Biochemist: The target is a Peptidase M15A C-terminal domain-containing protein from Pseudomonadota: MQISKNFHLLELIHSDTAIERGIKNTPSTQHKANLVEATHRLWQPVRDLLGVAMRVNSGYRSHALNRAVNGSQTSAHSHGLAIDFVAPKFGNTRQIAKFLASELPRRGIRFDQLILEHPDALRSWIHLGYKHPDGRQRGQLLTAVKKGGKTVYLKGLH

The starting binder is a nanobody, numbered sequentially along its chain: QVQLVETGGGLVQPGGSLRLSCTASGFTISLFEMNWVRQAPGKGLEWLSSIRGSESDITYADSVKGRFTISRDNAKNTLYLQMNSLQPDDTAVYFCARFLFLAGGPYPNYWGQGTQVTVSS

The two are predicted to dock like this:
């Protein structure tokens, strides 16, 4: 199912972890509706602003898949309300995060979370949350880093 | 049992070329994102390149873009890194790796022993 100009449902449900572990990752009707809304309201506008392909590392995660990747029980991914992505032809994850943090508010494009994930690690990505599971769009800017083997969320983009 | 074995390292003069190979067993490389990573003496790991699916889904770190080429042969289950215009600061142990992306960050769940590349006169 092609959702928008640049996004197909299959890329929003694909998971390397699901393939490796044989985990079914099938969204419900409501989760598909959330993916469609988030795509039209956020993923596609972001793709248009970046001007290059977005590589989605993770989109929808079933409860089983979310547990397998050590995701939060309240994860927006489990509702089809978030994606993790990179866009290497645009730049590194700091460049992407700073660009979107400036341009999304200027254009009135609302979101819940923009998280710069592990910018100094071997691999980094952007977590973009469309809505909190309770419906909020807080516009939070965060940086996830490892301290003492645990993930810590810092306010702002570092 | 999953294994990755790197070969093709060695000593090369500045400006030279080298081709690394990584043979995978226990899984099909075309189903996963495969990566090249290096570690220079006294430094941390540096990601270099990844390939997923077809050759059109390839990315490079800025430090190697234009000089290094990732490719694979799915029939041989083998990943390659062609390295051209090598410089002394390319001296490192080179690894191929497959990552899992967990909430706490990417983990190399499988990588090889590495192959040494030394660039010096």
């Amino acid at each position: 199912m092609q959702i928008s100009k640049n996004f197909h449902l299959l890329e929003l449900i694909h998971s390397d972890t699901a393939i490796e572990r044989g985990i079914k990752n099938t969204p419900s009707t409501q989760h598909k509706a959330n993916l469609v809304e988030a795509t039209h309201r956020l993923w596609q506008p972001v793709r248009d602003l970046l001007g290059v392909a977005m590589r989605v590392n993770s989109g929808y995660r079933s409860h089983a898949l979310n547990r397998a990747v050590n995701g939060s029980q309240t994860s927006a991914h489990s509702h089809g309300l978030a994606i993790d992505f990179v866009a290497p032809k645009f730049g590194n994850t700091r460049q992407i995060a700073k660009f979107l943090a400036s341009e999304l508010p200027r254009r009135g494009i609302r979101f819940d979370q923009l998280i710069l994930e592990h910018p100094d690690a071997l691999r980094s990505w952007i977590h973009l949350g469309y809505k909190h599971p309770d419906g909020r769009q807080r516009g939070q800017l965060l940086t996830a880093v490892k301290k003492g083997g645990k993930t810590v969320y810092l306010k702002g983009l570092h | 049992q999953v294994q990755l074995v790197e070969t093709g390292g060695g000593l090369v003069q500045p400006g030279g070329s080298l081709r690394l190979s990584c043979t995978a067993s226990g899984f099909t490389i075309s189903l996963f994102e495969m990566n090249w990573v290096r570690q220079a003496p006294g430094k941390g790991l540096e990601w270099l390149s990844s390939i997923r699916g077809s050759e059109s889904d390839i990315t490079y770190a800025d430090s190697v873009k234009g000089r290094f080429t990732i490719s694979r042969d799915n029939a041989k289950n083998t990943l390659y890194l062609q390295m051209n215009s090598l410089q002394p600061d390319d001296t490192a142990v080179y690894f191929c790796a497959r990552f899992l992306f967990l909430a706490g960050g990417p983990y190399p769940n499988y990588w090889g022993q590495g192959t040494q590349v030394t660039v010096s006169s």

How does it sit?

Structural biologist: All structures and outcomes here are computed predictions, and real binding may differ. CDR3 reaches across the target's Glu20, Val69, Arg123 and Trp125, while CDR2 meets target Arg55. CDR1 touches the target's Asp16, Glu20 and Arg123, and the framework rests against its Leu122.

Biochemist: Binder Phe101 lies against target Trp125, and the binder's Gly104 backbone hydrogen-bonds to target His118. With F101K and G104H together, which way would binding move?

Structural biologist: Downward, the prediction suggests. No reliable pose emerges, so I cannot separate the substitutions or explain the loss. The starting design remains the baseline.

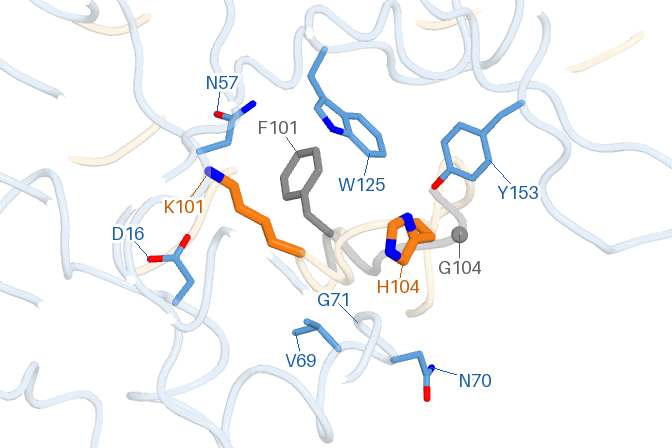
F101K and G104H near target Asp16, Val69 and Trp125, with old side chains gray, new ones orange and target residues blue. Throughout, dashed lines are the polar contacts of just the one model drawn; the text counts only contacts that most of the models share.

Biochemist: Binder Leu100 touches target Glu20. What does L100M do to the strength of the complex?

Structural biologist: Nothing notable is predicted, so leucine stays. Methionine leans on target Arg21, and binder Asn35 loses its hydrogen bond to target Arg123. One sizeable nonpolar side chain seems able to replace another here.

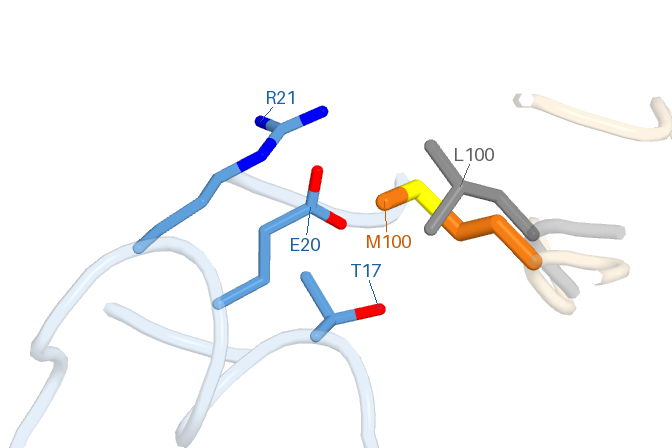
L100M beside target Thr17, Glu20 and Arg21.

Biochemist: Binder Asn35 hydrogen-bonds to target Arg123. Does the N35Y variant gain or lose affinity?

Structural biologist: It loses predicted affinity and is set aside. Its placement is uncertain, so crowding by the larger ring is only a guess.

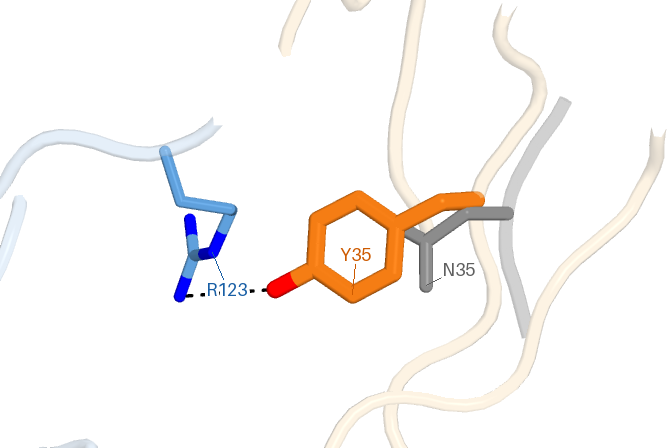
N35Y beside target Arg123.

Biochemist: Binder Arg52 rests against target Arg55, though both are positive. Where would R52Q take binding?

Structural biologist: Downward in the model, so arginine stays. There is no dependable pose to inspect, but arginine's packing may be worth more than the repulsion costs.

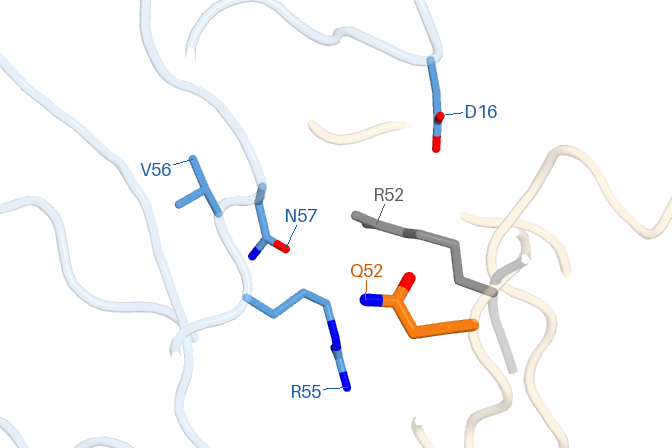
R52Q near target Asp16, Arg55 and Asn57.

Biochemist: Back at binder Leu100, against target Glu20, what does L100S do to the complex?

Structural biologist: It is expected to weaken it, and no clear pose results. Serine is probably too small and polar to supply the packing that leucine or methionine offers.

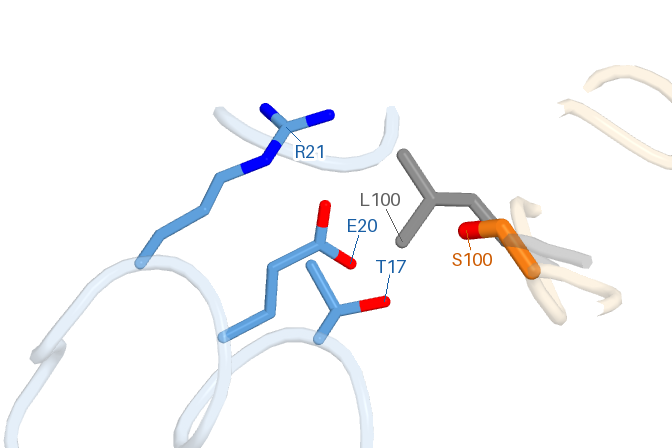
L100S beside target Thr17, Glu20 and Arg21.

Biochemist: Binder Ala103 shares a backbone-to-backbone hydrogen bond with target Val69. Does A103L gain or lose affinity?

Structural biologist: It gains predicted affinity and becomes the baseline. Leucine contacts the target's Thr17, Arg21 and Val69, plausibly filling space between helices that alanine cannot span. The backbones of binder Phe101 and Leu102 also gain hydrogen bonds to target Asp16 and Thr17, respectively, though some packing against target Arg123 and Trp125 goes.

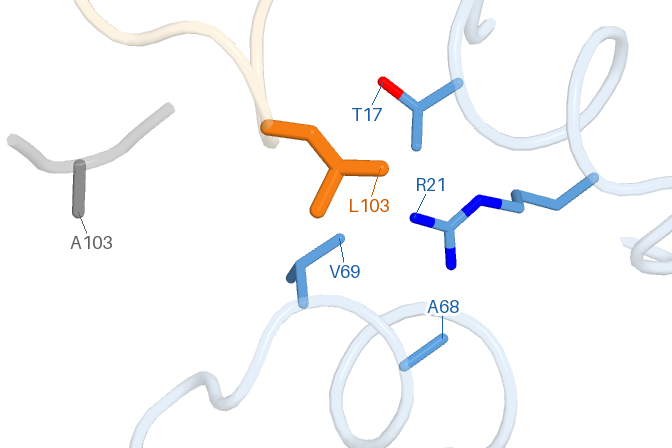
A103L among target Thr17, Arg21 and Val69, with the old binder laid onto the new pose.

Biochemist: Binder Leu102 now touches the target's Thr17, Arg61, Leu65 and Val69, besides making that backbone bond. If the baseline acquires L102D, which way does binding go?

Structural biologist: Upward, by prediction, and L102D is carried forward. Aspartate hydrogen-bonds to the target's Ser15 and Thr17, including the Thr17 backbone, and touches its Ser58. Hydroxyls and backbone amides suit a carboxylate, apparently enough to offset the nearby negative charge of target Asp16. Target Arg123 also trades its salt bridge with binder Glu33 for hydrogen bonds to the CDR3 backbone.

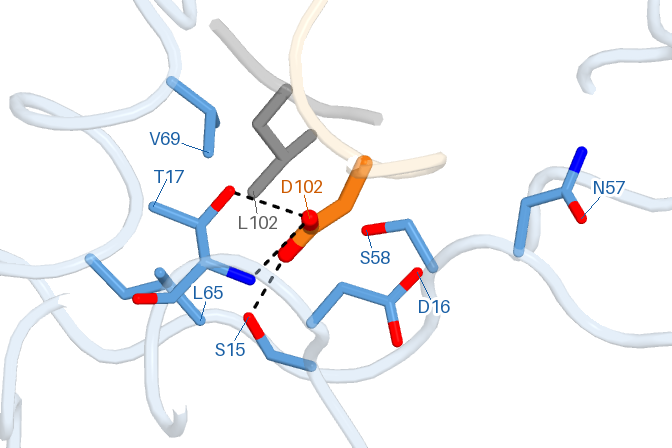
L102D among target Ser15, Asp16, Thr17 and Ser58.

Biochemist: Binder Gly104 makes one of those backbone bonds to target Arg123. How does G104R affect the strength of the complex?

Structural biologist: It weakens the modelled complex, so glycine stays. Arginine forms salt bridges with the target's Asp84 and Glu117 and lies against its Trp125, but also approaches its Arg61. That repulsion, or the loss of glycine's flexibility, may outweigh the new contacts.

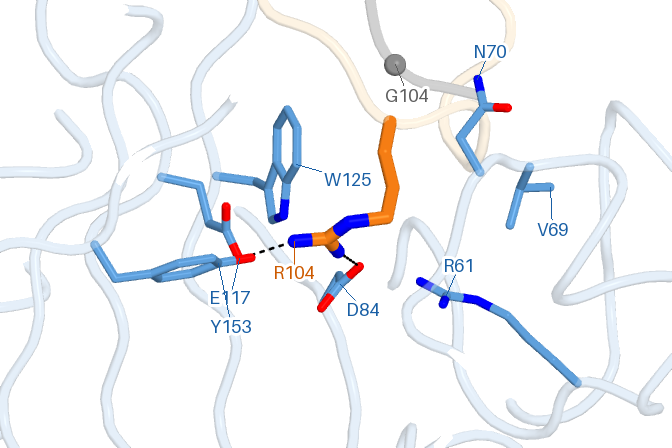
G104R among target Arg61, Asp84, Glu117 and Trp125.

Biochemist: Binder Phe101 touches target Asn57 and bonds through its backbone to target Asp16. Is affinity gained or lost with F101Y?

Structural biologist: Lost, according to the prediction. Tyrosine keeps both contacts and reaches target Arg123, which loses its hydrogen bonds to the backbones of binder Leu100 and Gly104 while gaining one with binder Pro106. The added hydroxyl may unsettle the loop there.

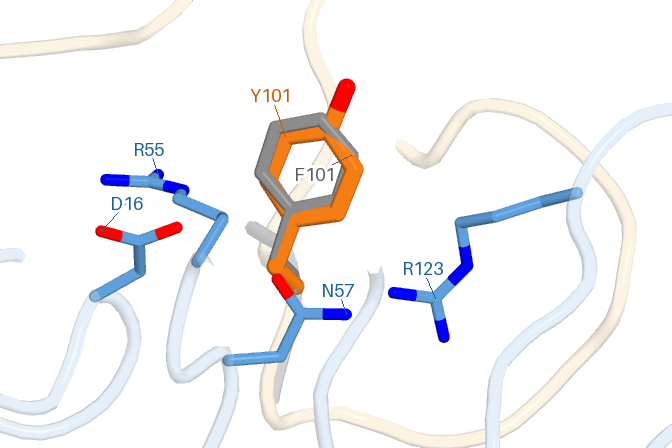
F101Y near target Asp16, Asn57 and Arg123.

Biochemist: In the baseline, binder Leu100 lies against target Asp16 and Glu20, with its backbone bonded to target Arg123. Which direction would L100R move binding?

Structural biologist: Sharply downward in the model. Arginine makes a salt bridge with target Glu20 but sits near target Arg21, and CDR3 loses backbone bonds to target Asp16 and Arg123. A charge pair seems a poor replacement for leucine's fit.

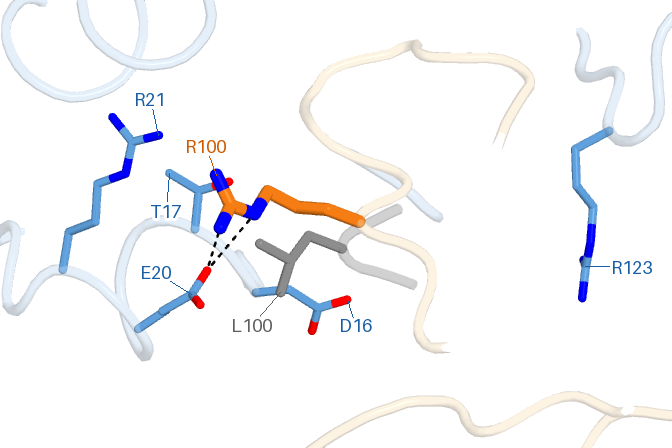
L100R near target Thr17, Glu20 and Arg21.

Biochemist: What does the opposite charge in place of that leucine, L100E, do to the complex?

Structural biologist: It is predicted to weaken it greatly. Glutamate only grazes target Thr17 and Glu20, the pose shifts, and binder Phe101 loses its bond to target Asp16. Repulsion from the acidic patch may contribute, but taken together, the variants here suggest a need for nonpolar bulk.

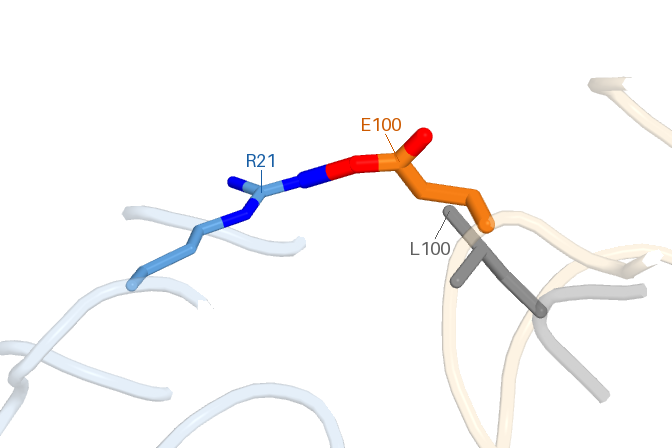
L100E near target Arg21, with the old binder laid onto the new pose.

Biochemist: Binder Ile58 just brushes target Lys89, while binder Phe101 contacts target Asp16 and Asn57. Does a variant with I58T and F101L gain or lose affinity?

Structural biologist: It gains computed affinity, and both substitutions join the baseline. Binder Thr58 hydrogen-bonds through its backbone to target Lys89. Binder Leu101 keeps the backbone bond to target Asp16 and nestles against it and target Asn57, while CDR2 gains hydrogen bonds to target Arg55. Either substitution, or both, could be responsible.

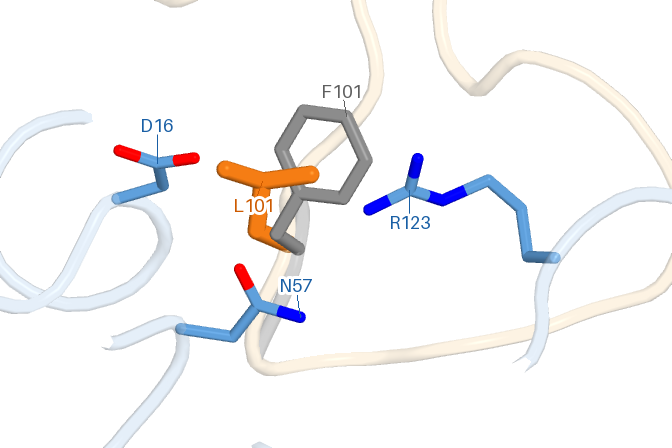
F101L near target Asp16, Asn57 and Arg123.

Biochemist: Binder Gly53 has no consistent contact with the target. Where would binding go with G53H?

Structural biologist: Probably nowhere; the prediction stays flat, and glycine is retained. Binder Thr59 gains a hydrogen bond to target Arg55, but histidine finds no steady partner, which may be why it matters little.

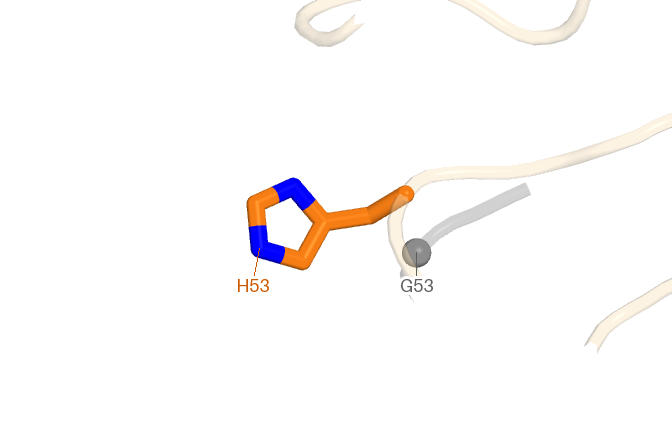
G53H, with no target residue close enough to draw.

Biochemist: Binder Asp102 hydrogen-bonds to target Ser15 and Thr17, and binder Gly105 skims target Arg123. What do D102Y and G105R together do to the complex?

Structural biologist: They weaken it markedly in the model. Tyrosine spreads over the target's Ser15, Thr17, Ser58, Arg61 and Leu65 without aspartate's hydrogen bonds, while arginine hardly reaches target Trp125. Losing those bonds is a plausible cause, though the pair does not isolate it.

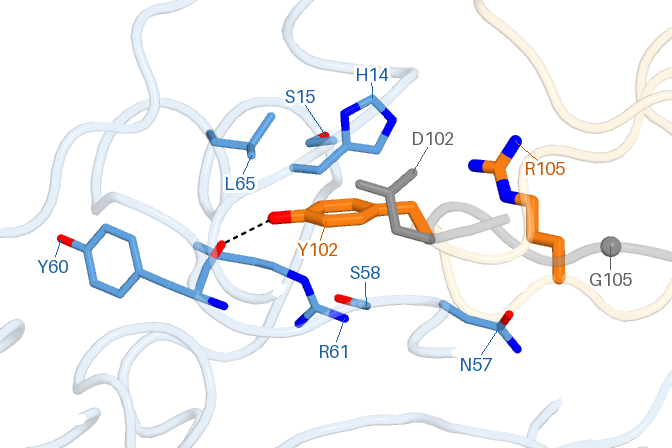
D102Y and G105R, with target Ser15, Ser58, Arg61 and Leu65.

Biochemist: D102L alone returns that same aspartate to leucine. Does affinity rise or fall?

Structural biologist: Predicted affinity falls steeply, so aspartate stays. Leucine touches the target's Ser58, Arg61 and Val69, but the hydrogen bonds to its Ser15 and Thr17 vanish, as does binder Leu101's bond to target Asp16. This supports the idea that the polar network matters more here than packing.

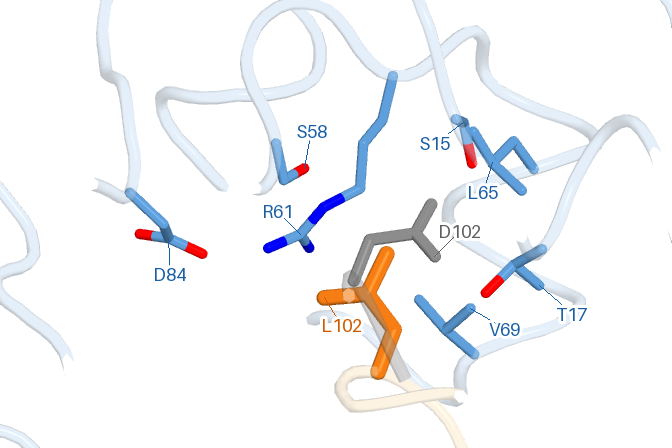
D102L among target Ser15, Thr17, Ser58, Arg61 and Val69.

Biochemist: Binder Leu101 sits against target Asp16 and Asn57, with a backbone bond to the former. Which way would L101K shift binding?

Structural biologist: It is expected to stay about level, so leucine is kept. Lysine preserves those contacts and adds a salt bridge to target Asp16, perhaps offset by CDR2 losing hydrogen bonds to target Arg55. This tolerance casts suspicion on G104H in the earlier pairing with F101K, although that baseline was different.

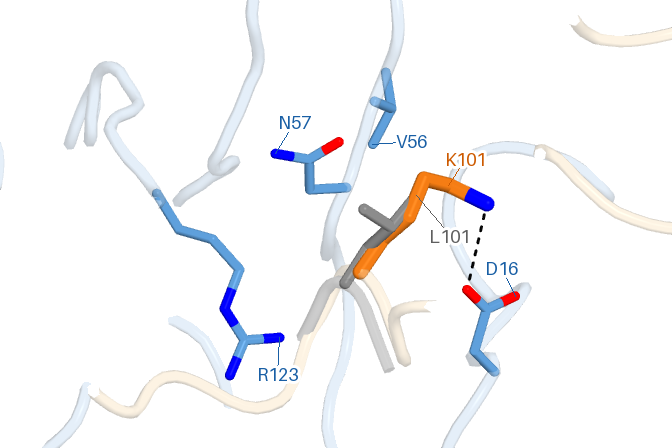
L101K near target Asp16, Asn57 and Arg123.

Biochemist: Binder Ile29, in CDR1, makes no lasting target contact. What does I29F do to the strength of the complex?

Structural biologist: It strengthens the predicted complex and is kept. Phenylalanine has no steady target contact either. Target Arg55 gains a hydrogen bond with binder Thr59 and loses those with binder Ser50 and the binder's Asp57 backbone. These contacts do not explain the gain; an effect on loop shape is possible.

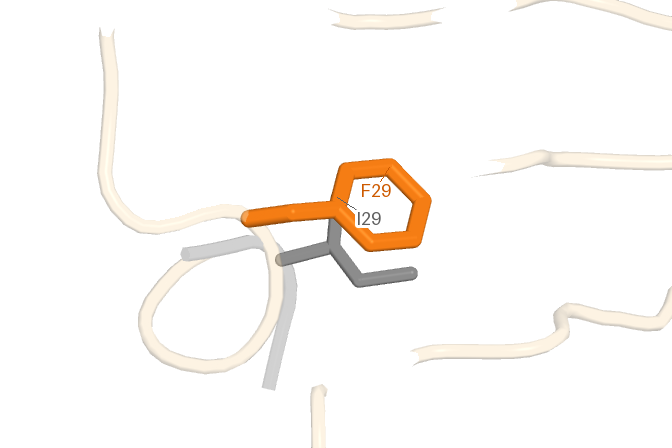
I29F, with no target residue close enough to draw.

Biochemist: Which design comes out best overall?

Structural biologist: The one carrying I29F, I58T, F101L, L102D and A103L, which has a confidently modelled interface and is predicted to bind far better than the start: QVQLVETGGGLVQPGGSLRLSCTASGFTFSLFEMNWVRQAPGKGLEWLSSIRGSESDTTYADSVKGRFTISRDNAKNTLYLQMNSLQPDDTAVYFCARFLLDLGGPYPNYWGQGTQVTVSS

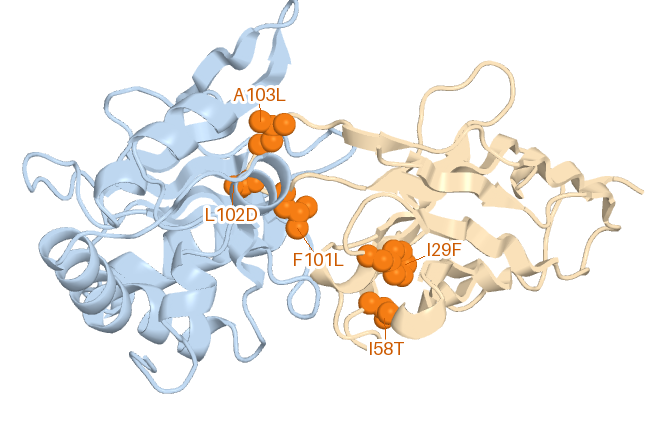
The whole final complex, with the target pale blue, the binder pale orange and side chains that differ from the start as orange spheres.

Biochemist: So what does this target want from a binder?

Structural biologist: The predictions favor a CDR3 fitted to the target's stretch from Ser15 to Glu20. On the binder, that means a sizeable nonpolar residue at 100, leucine or lysine at 101 with its backbone bonded to target Asp16, aspartate at 102 for target Ser15 and Thr17, and leucine at 103 against target Val69.

Around that core, binder Arg98 and Tyr110 engage target Glu20, binder Phe99 covers target Leu122 and Arg123, and binder Glu33, Arg52, Asp57 and Thr59 surround target Arg55. Phenylalanine at binder position 29 appears to help indirectly.

In the binder, the predictions disfavor charge or serine at 100, tyrosine at 35 or 101, glutamine at 52, arginine in place of Gly104, and giving up Asp102. New salt bridges alone bring no predicted gain in these variants, so close packing and the loop's hydrogen bonds look like the things to preserve.